# Side-chain changes in a minibinder against a Gongylonema pulchrum dynactin domain-containing protein

The binder covers a long helical face of its target, a dynactin domain-containing protein from Gongylonema pulchrum. A stripe of valine, isoleucine and leucine runs along this face, bordered by arginines and glutamates. The 66-residue binder lays two helices against it.

Target sequence: MTTAPTSAGEEGHDAVKAACDARDAIAAERDTLRQQVTDLEQRIKALSTGETSAPHTDNSLREVEDKLREKEGLLQQLSSELNEKEEEIT

Starting binder sequence: SPKIRRARALAAELKRTIRRMDQLLDEAEAAQAAGDYAENDRLMRKVYRLLRRIHRLIRELQDTLN

Modelled complex:
């Protein structure tokens, strides 16, 4: 006897099964996407390592150090401002 | 490095968006179990919107790293 899927019962049960199948398919895609993000984060770390080659010239080194200190101060100030705004919103 | 900073920001947004999609999937499952099919439908529409956003963010991250 051929076993066609019973659709009676019917349309409510078929809709529930379809919703469960859709949710399962999305969960599987989510797991794939998580792996993709992990792989991309590894690429970011690899590029960060390759981009850390510093200039070797004397004067360039001093200019880089001065710019880094300036940026650190700006980042610290921005962090303080963001913390103040975060408290205001939440 | 602006390229790396942007890539890290995109990765962080991706992780946040995936976590939000997880929460919506759990809520959709609960609505379905309660027989609230209208709420399940509403939540699943949000899930599909986030899925499209995740795909866009992945493409942007890949473009940034290339």
């Amino acid at each position: 006897m051929t076993t066609a899927p019973t659709s009676a019962g019917e349309e409510g049960h078929d809709a529930v099964k379809a919703a469960c199948d859709a949710r399962d398919a999305i969960a599987a895609e989510r797991d794939t996407l998580r792996q993709q993000v992990t792989d991309l984060e590894q690429r970011i770390k690899a590029l960060s390592t390759g981009e850390t080659s510093a200039p070797h010239t004397d004067n360039s080194l001093r200019e880089v150090e001065d710019k880094l200190r300036e940026k650190e101060g700006l980042l610290q100030q921005l962090s303080s401002e963001l913390n103040e705004k975060e408290e205001e919103i939440t | 490095s602006p390229k790396i900073r942007r890539a890290r920001a995109l990765a962080a947004e991706l992780k946040r968006t995936i976590r939000r999609m997880d929460q919506l999937l759990d809520e959709a499952e609960a609505a379905q179990a309660a027989g609230d099919y209208a709420e399940n439908d509403r939540l699943m529409r949000k899930v599909y919107r986030l899925l499209r956003r995740i795909h866009r963010l992945i493409r942007e991250l890949q473009d940034t790293l290339n």

All structures and outcomes here are computed predictions for the interface, not measurements. Each mutant is made from, and compared with, the baseline, meaning the best design so far. Residues belong to the binder unless marked as the target's.

## The amino terminus and the hydrophobic stripe

K3W replaces Lys3, which sits early in helix 1 and has no lasting contact with the target. Next to the baseline, this mutant is predicted to bind far worse. It has no reliable placement on the target, a result that the contacts do not explain.

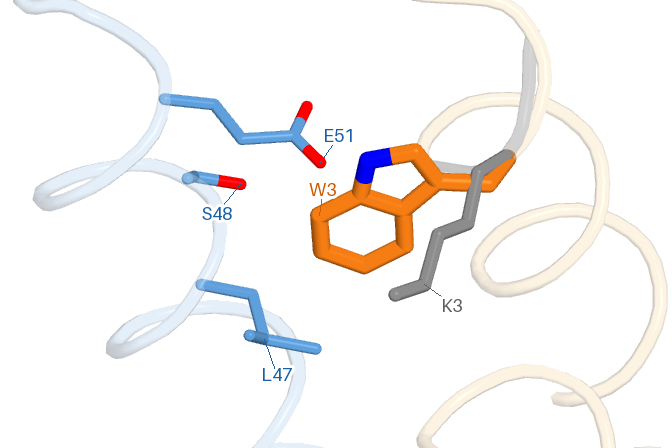
K3W overlaid on the earlier pose near target Leu47, Ser48 and Glu51, with the old side chain gray, the new one orange and target residues blue. Here and below, any dashes link polar atoms that lie close in one sampled model; the text goes by what most predictions agree on, which may be fewer bonds.

In the next mutant, D22Y replaces salt bridges to target Arg30 and Arg34, H55I a histidine contacting target Glu29 and Leu33, and Q62F a glutamine against target Leu40. Introducing them brings a steep decline in predicted binding. No dependable complex emerges, possibly because polar pairings are lost, though no single change can be blamed.

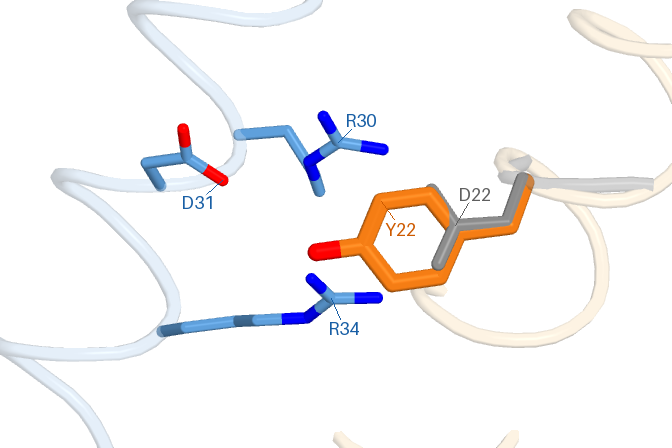
D22Y overlaid on the earlier pose near target Arg30, Asp31 and Arg34.

I58N alters a helix 2 isoleucine that rests on target Leu33 and Gln36. The change is strongly unfavorable for modelled binding. The binder's position becomes uncertain, probably because a polar amide suits the hydrophobic stripe poorly.

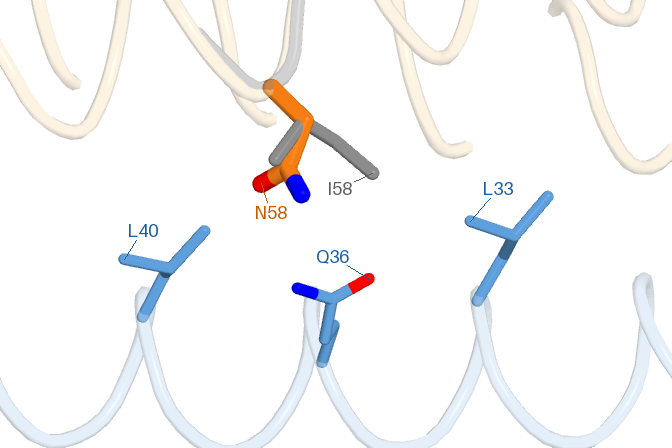
I58N overlaid on the earlier pose near target Leu33, Gln36 and Leu40.

A7I, R8Q and L25E come together in helix 1, where Ala7 lies against target Ile44, Arg8 grazes it, and Leu25 covers target Ile26. The predicted result is a large loss. No clear pose remains; crowding at position 7 and a charge on a nonpolar patch at position 25 are both plausible causes.

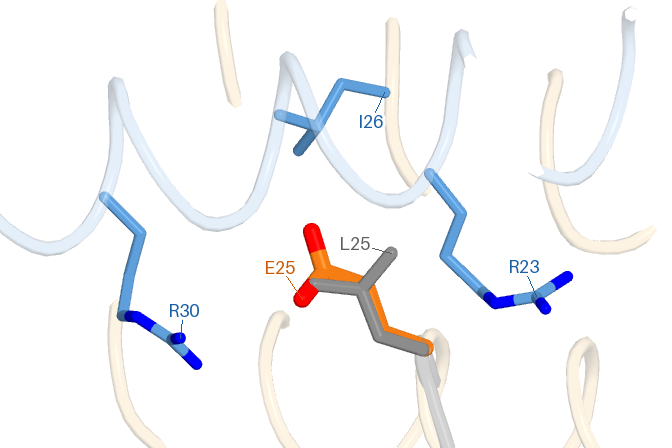
L25E overlaid on the earlier pose near target Arg23, Ile26 and Arg30.

H55W enlarges His55, which hydrogen-bonds to target Glu29 and leans on target Leu33. Once it is made, the binder is expected to grip far more loosely than the baseline. The mutant finds no settled position, suggesting that a bulky, mostly nonpolar ring is a poor partner for the glutamate.

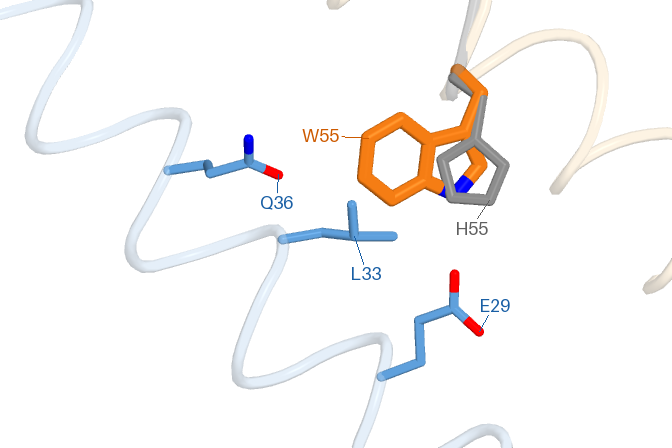
H55W overlaid on the earlier pose near target Glu29, Leu33 and Gln36.

R8E reverses the charge of Arg8, which only brushes target Ile44. It improves predicted binding and is carried forward. Glu8 touches the same residue just as lightly, so contacts do not explain the gain, although an acid might steady this stretch of helix, which is rich in arginine and lysine.

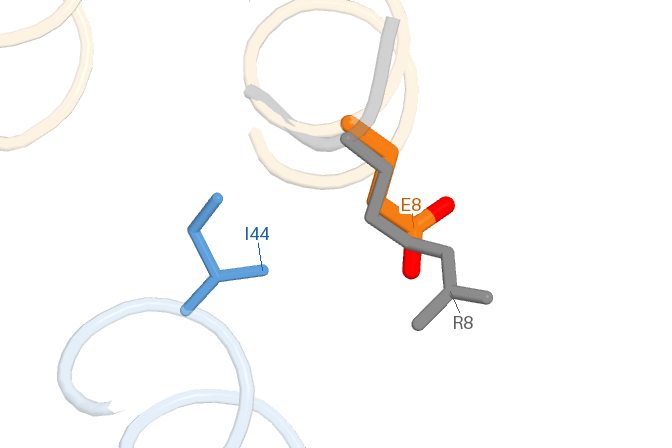
R8E beside target Ile44.

## The flanks and ends of the stripe

A11G, L25Y and Q32L alter helix 1, where Ala11 skims target Glu41 and Ile44, Leu25 covers target Ile26, and Gln32 hydrogen-bonds to target Arg23. Compared with the baseline, the mutant is predicted to bind far worse. The pose shifts, with Tyr25 against target Arg23, Ile26 and Arg30, and Leu32 against target Ala19 and Cys20. This new packing may not repay the lost hydrogen bond or glycine's tendency to loosen a helix.

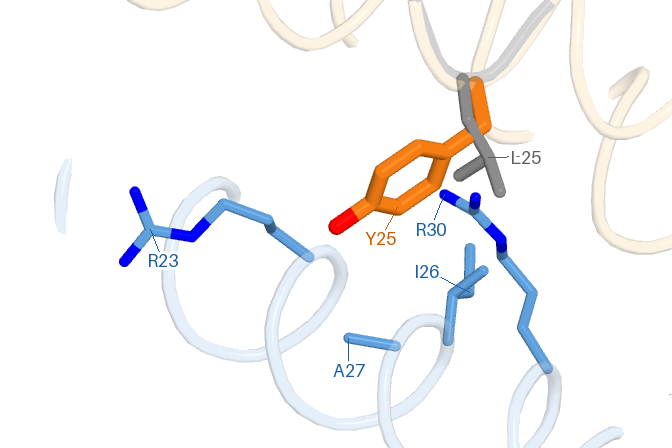
L25Y near target Arg23, Ile26 and Arg30, with the old binder overlaid on the new pose.

K15H replaces a salt bridge to target Glu41, L61F a leucine on target Leu40, and L65E a leucine on target Arg43 and Ile44. Together they bring a sharp decline in computed binding. The complex is poorly defined, perhaps reflecting both the lost charge pair and disrupted leucine packing.

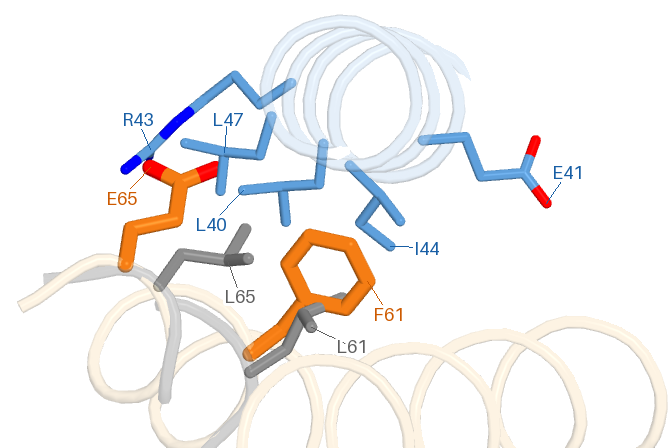
L65E and L61F overlaid on the earlier pose near target Leu40, Arg43 and Ile44.

P2A, K15R and I58F replace a proline without a steady partner, the lysine paired with target Glu41, and the isoleucine against target Gln36. The set is highly unfavorable for predicted binding. No trustworthy pose results. Phenylalanine may be too large for position 58, but its effect is not isolated.

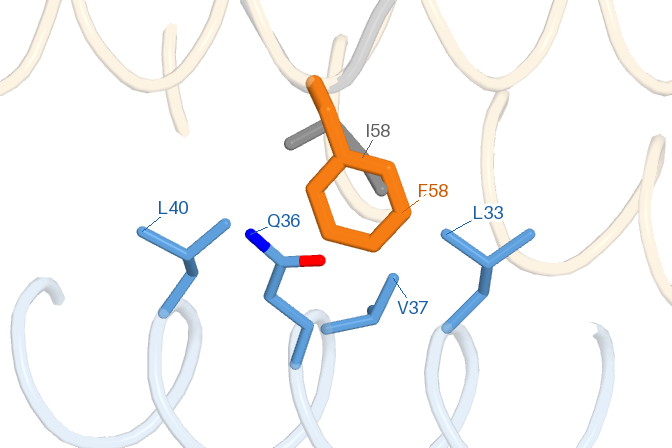
I58F overlaid on the earlier pose near target Leu33, Gln36, Val37 and Leu40.

D22Y, Q32K and I54V alter the aspartate bridging target Arg30 and Arg34, the glutamine bonded to target Arg23, and the isoleucine on target Leu33. The prediction is essentially no change, and the baseline stays. The binder docks differently, however, with Tyr22 on target Leu40, Val54 on target Val37, and Lys32 bonded to the backbone of target Leu47 and Gly50. The tie therefore says little about tolerance in the original pose.

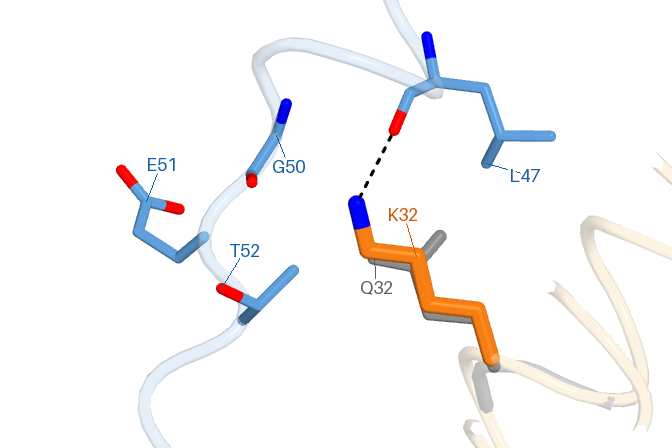
Q32K near target Leu47, Gly50 and Glu51, with the old binder overlaid on the new pose.

I4L, L25F and E29A span helix 1, where Ile4 meets target Leu47 and Ser48, Leu25 meets target Ile26, and Glu29 lies along target Arg23. With these made, the expected grip is much looser. The binder cannot be placed reliably, which may mean that at least one of these sites depends on side-chain shape.

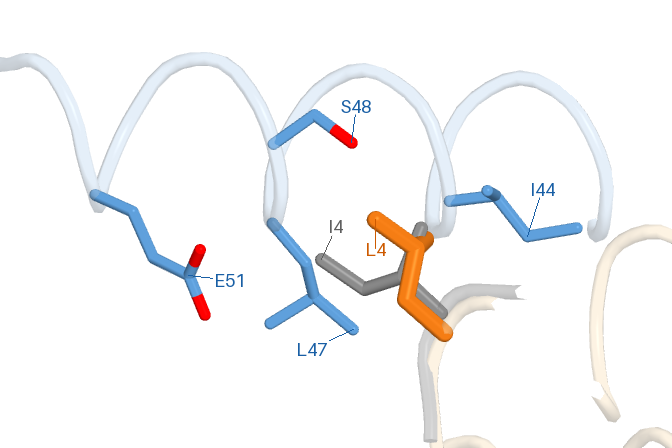
I4L overlaid on the earlier pose near target Ile44, Leu47, Ser48 and Glu51.

Q32H replaces the amide that hydrogen-bonds to target Arg23. It greatly weakens predicted binding. His32 only grazes target Val16, Ala19 and Cys20, suggesting that this baseline relies on the arginine bond to hold that end in place.

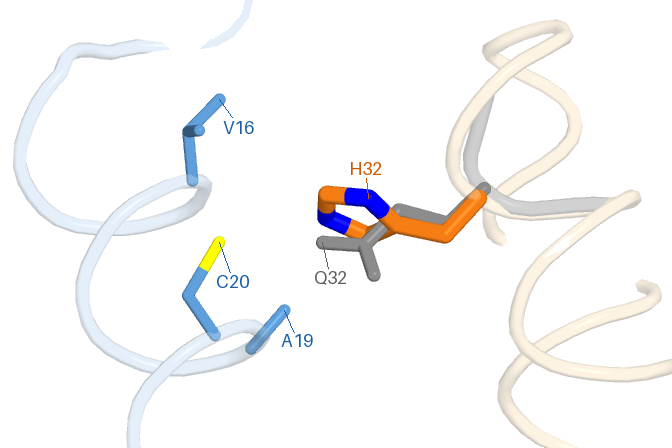
Q32H near target Val16, Ala19 and Cys20, with the old binder overlaid on the new pose.

L65K alters the leucine that lies against target Arg43 and Ile44 at the end of helix 2. Next to the baseline, the mutant is modelled to bind far worse. As with the mutant containing L65E, no clear pose survives, so this site probably needs a nonpolar side chain.

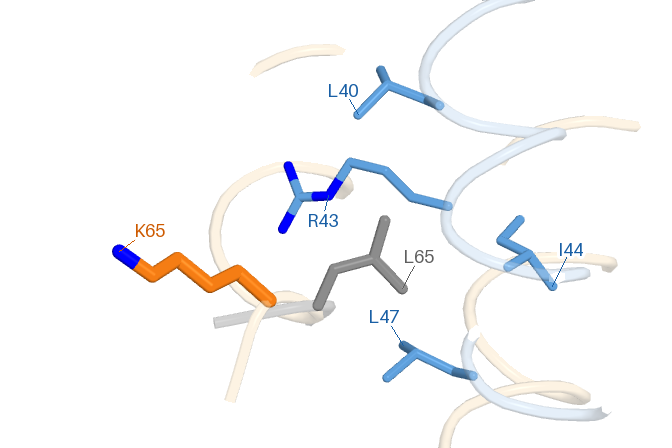
L65K overlaid on the earlier pose near target Leu40, Arg43 and Ile44.

## The charged border

D22S shortens the helix 1 residue that forms salt bridges with target Arg30 and Arg34. Introducing it improves predicted binding, and it joins the baseline. Ser22 hydrogen-bonds to both arginines, while Ile18 gains contact with target Leu33 and Asn40 bonds to target Arg23. A small hydroxyl may keep the polar pairing while letting the helices settle more snugly.

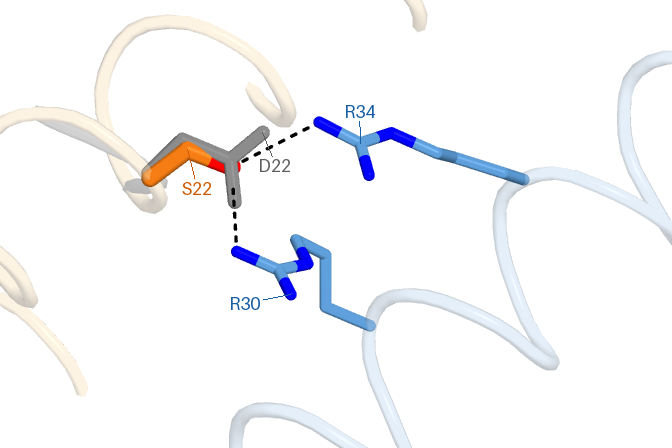
D22S near target Arg30 and Arg34, with the old binder overlaid on the new pose.

N40H, Y48R and H55K alter helix 2, where Asn40 bonds to target Arg23, Tyr48 covers target Ile26, and His55 now only skims target Glu29 and Leu33. The set is favorable for predicted binding, and all three are kept. His40 retains the bond, Arg48 makes only light contact, and Lys55 forms a salt bridge with target Glu29. Ile58 also gains packing against target Leu33 and Val37. The charge pair is a plausible contributor, but no mutant isolates it.

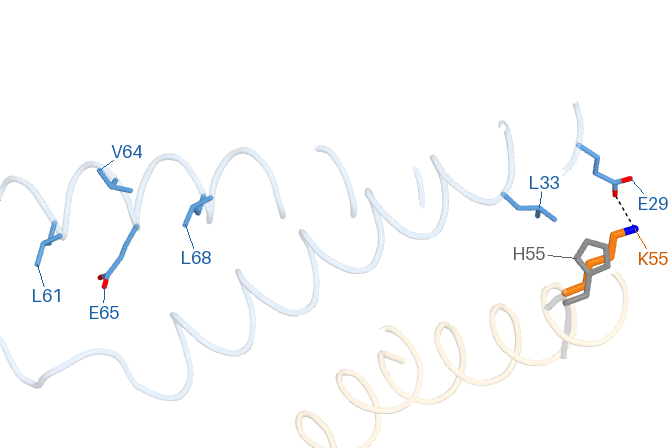
H55K with target Glu29 and Leu33, along with target Leu61, Val64, Glu65 and Leu68.

## The rim of the interface

Q32H is now made in a baseline where Gln32 hydrogen-bonds to target Arg23 and the backbone of target Val16. The computed outcome is no real change, and it is not kept. His32 rests against target Val16 and Cys20, and His40 gains contact with target Ala19. Support from position 40 may explain why a previously costly change is tolerated here.

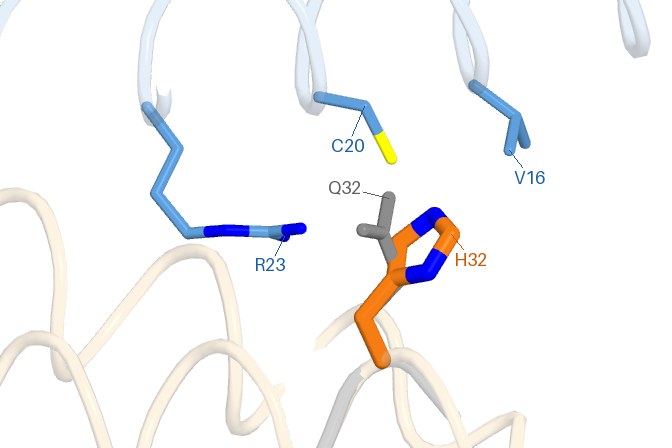
Q32H near target Val16, Cys20 and Arg23, with the old binder overlaid on the new pose.

M21V shortens a helix 1 methionine lying against target Arg30. Once it is made, the binder is expected to grip about as tightly as the baseline, which stays. Val21 still meets the arginine, so a smaller nonpolar group appears sufficient.

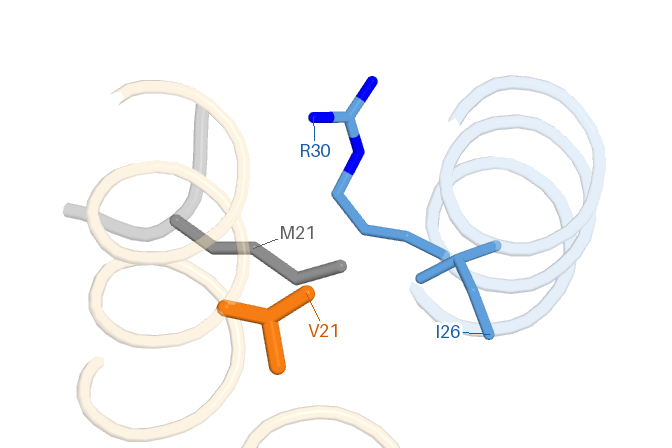
M21V beside target Ile26 and Arg30.

Y37D replaces the tyrosine that covers target Val16 from the start of helix 2. It has little effect on predicted binding and is not adopted. Asp37 has no lasting partner and the pose shifts, suggesting that the ring's contact is dispensable.

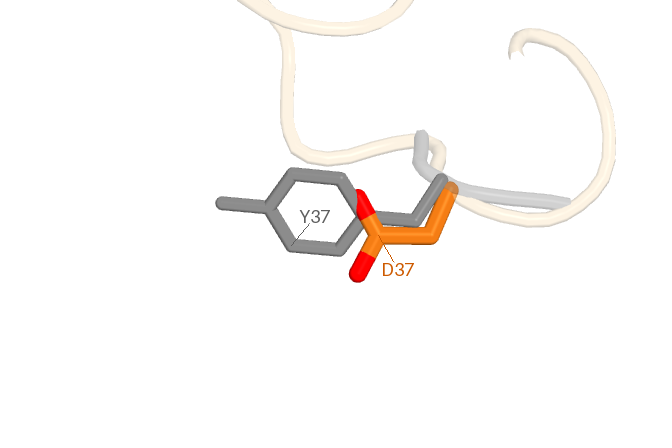
Y37D with the old binder overlaid on the new pose and no target residue close enough to draw.

K3R exchanges Lys3, still without a steady partner, for another basic residue. Next to the baseline, the mutant is predicted to bind about equally well, and lysine stays. Arg3 just brushes target Leu47 and Glu51. Given the tryptophan result, this position may prefer a flexible, charged side chain.

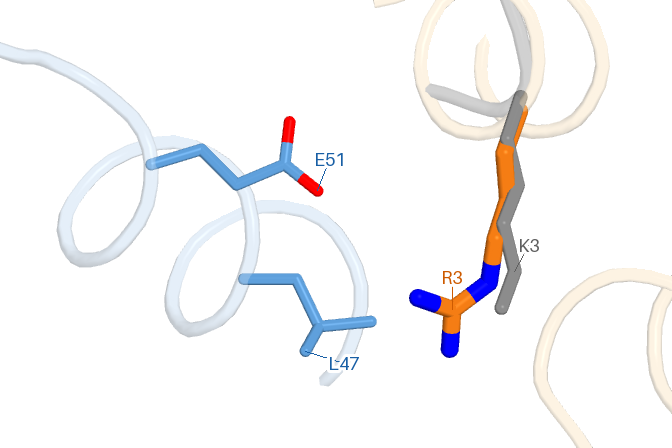
K3R beside target Leu47 and Glu51.

## The whole interface

The best design carries R8E, D22S, N40H, Y48R and H55K. It is predicted to bind far better than the starting design, and its interface is modelled with confidence.

Final binder sequence: SPKIRRAEALAAELKRTIRRMSQLLDEAEAAQAAGDYAEHDRLMRKVRRLLRRIKRLIRELQDTLN

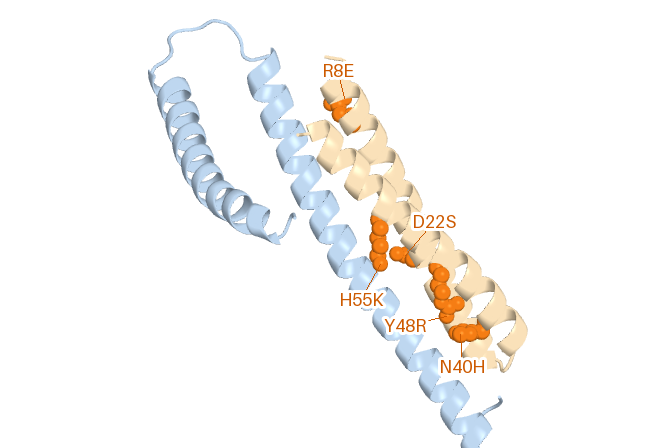
The final complex, with the target pale blue, the binder pale orange and side chains that differ from the start shown as orange spheres.

The predictions favor a binder that covers the target's hydrophobic stripe with aliphatic side chains: Ile4, Leu14 and Leu25 from helix 1, and Ile54, Ile58, Leu61 and Leu65 from helix 2. The evidence is clearest at positions 58 and 65, where single polar or charged replacements are very costly. Along the border, they favor lysines at 15 and 55 opposite target Glu41 and Glu29, a small hydrogen-bonding serine at 22 for target Arg30 and Arg34, and polar partners at 32 and 40 for target Arg23. Glutamate is preferred to arginine at 8, while valine at 21 and aspartate at 37 are tolerated.

The predictions argue against polar groups on the stripe, tryptophan at 3 or 55, and leaving target Arg23 without a hydrogen bond in this pose. Aromatic rings at 25, 58 and 61 also warrant caution, although they appear only alongside other changes.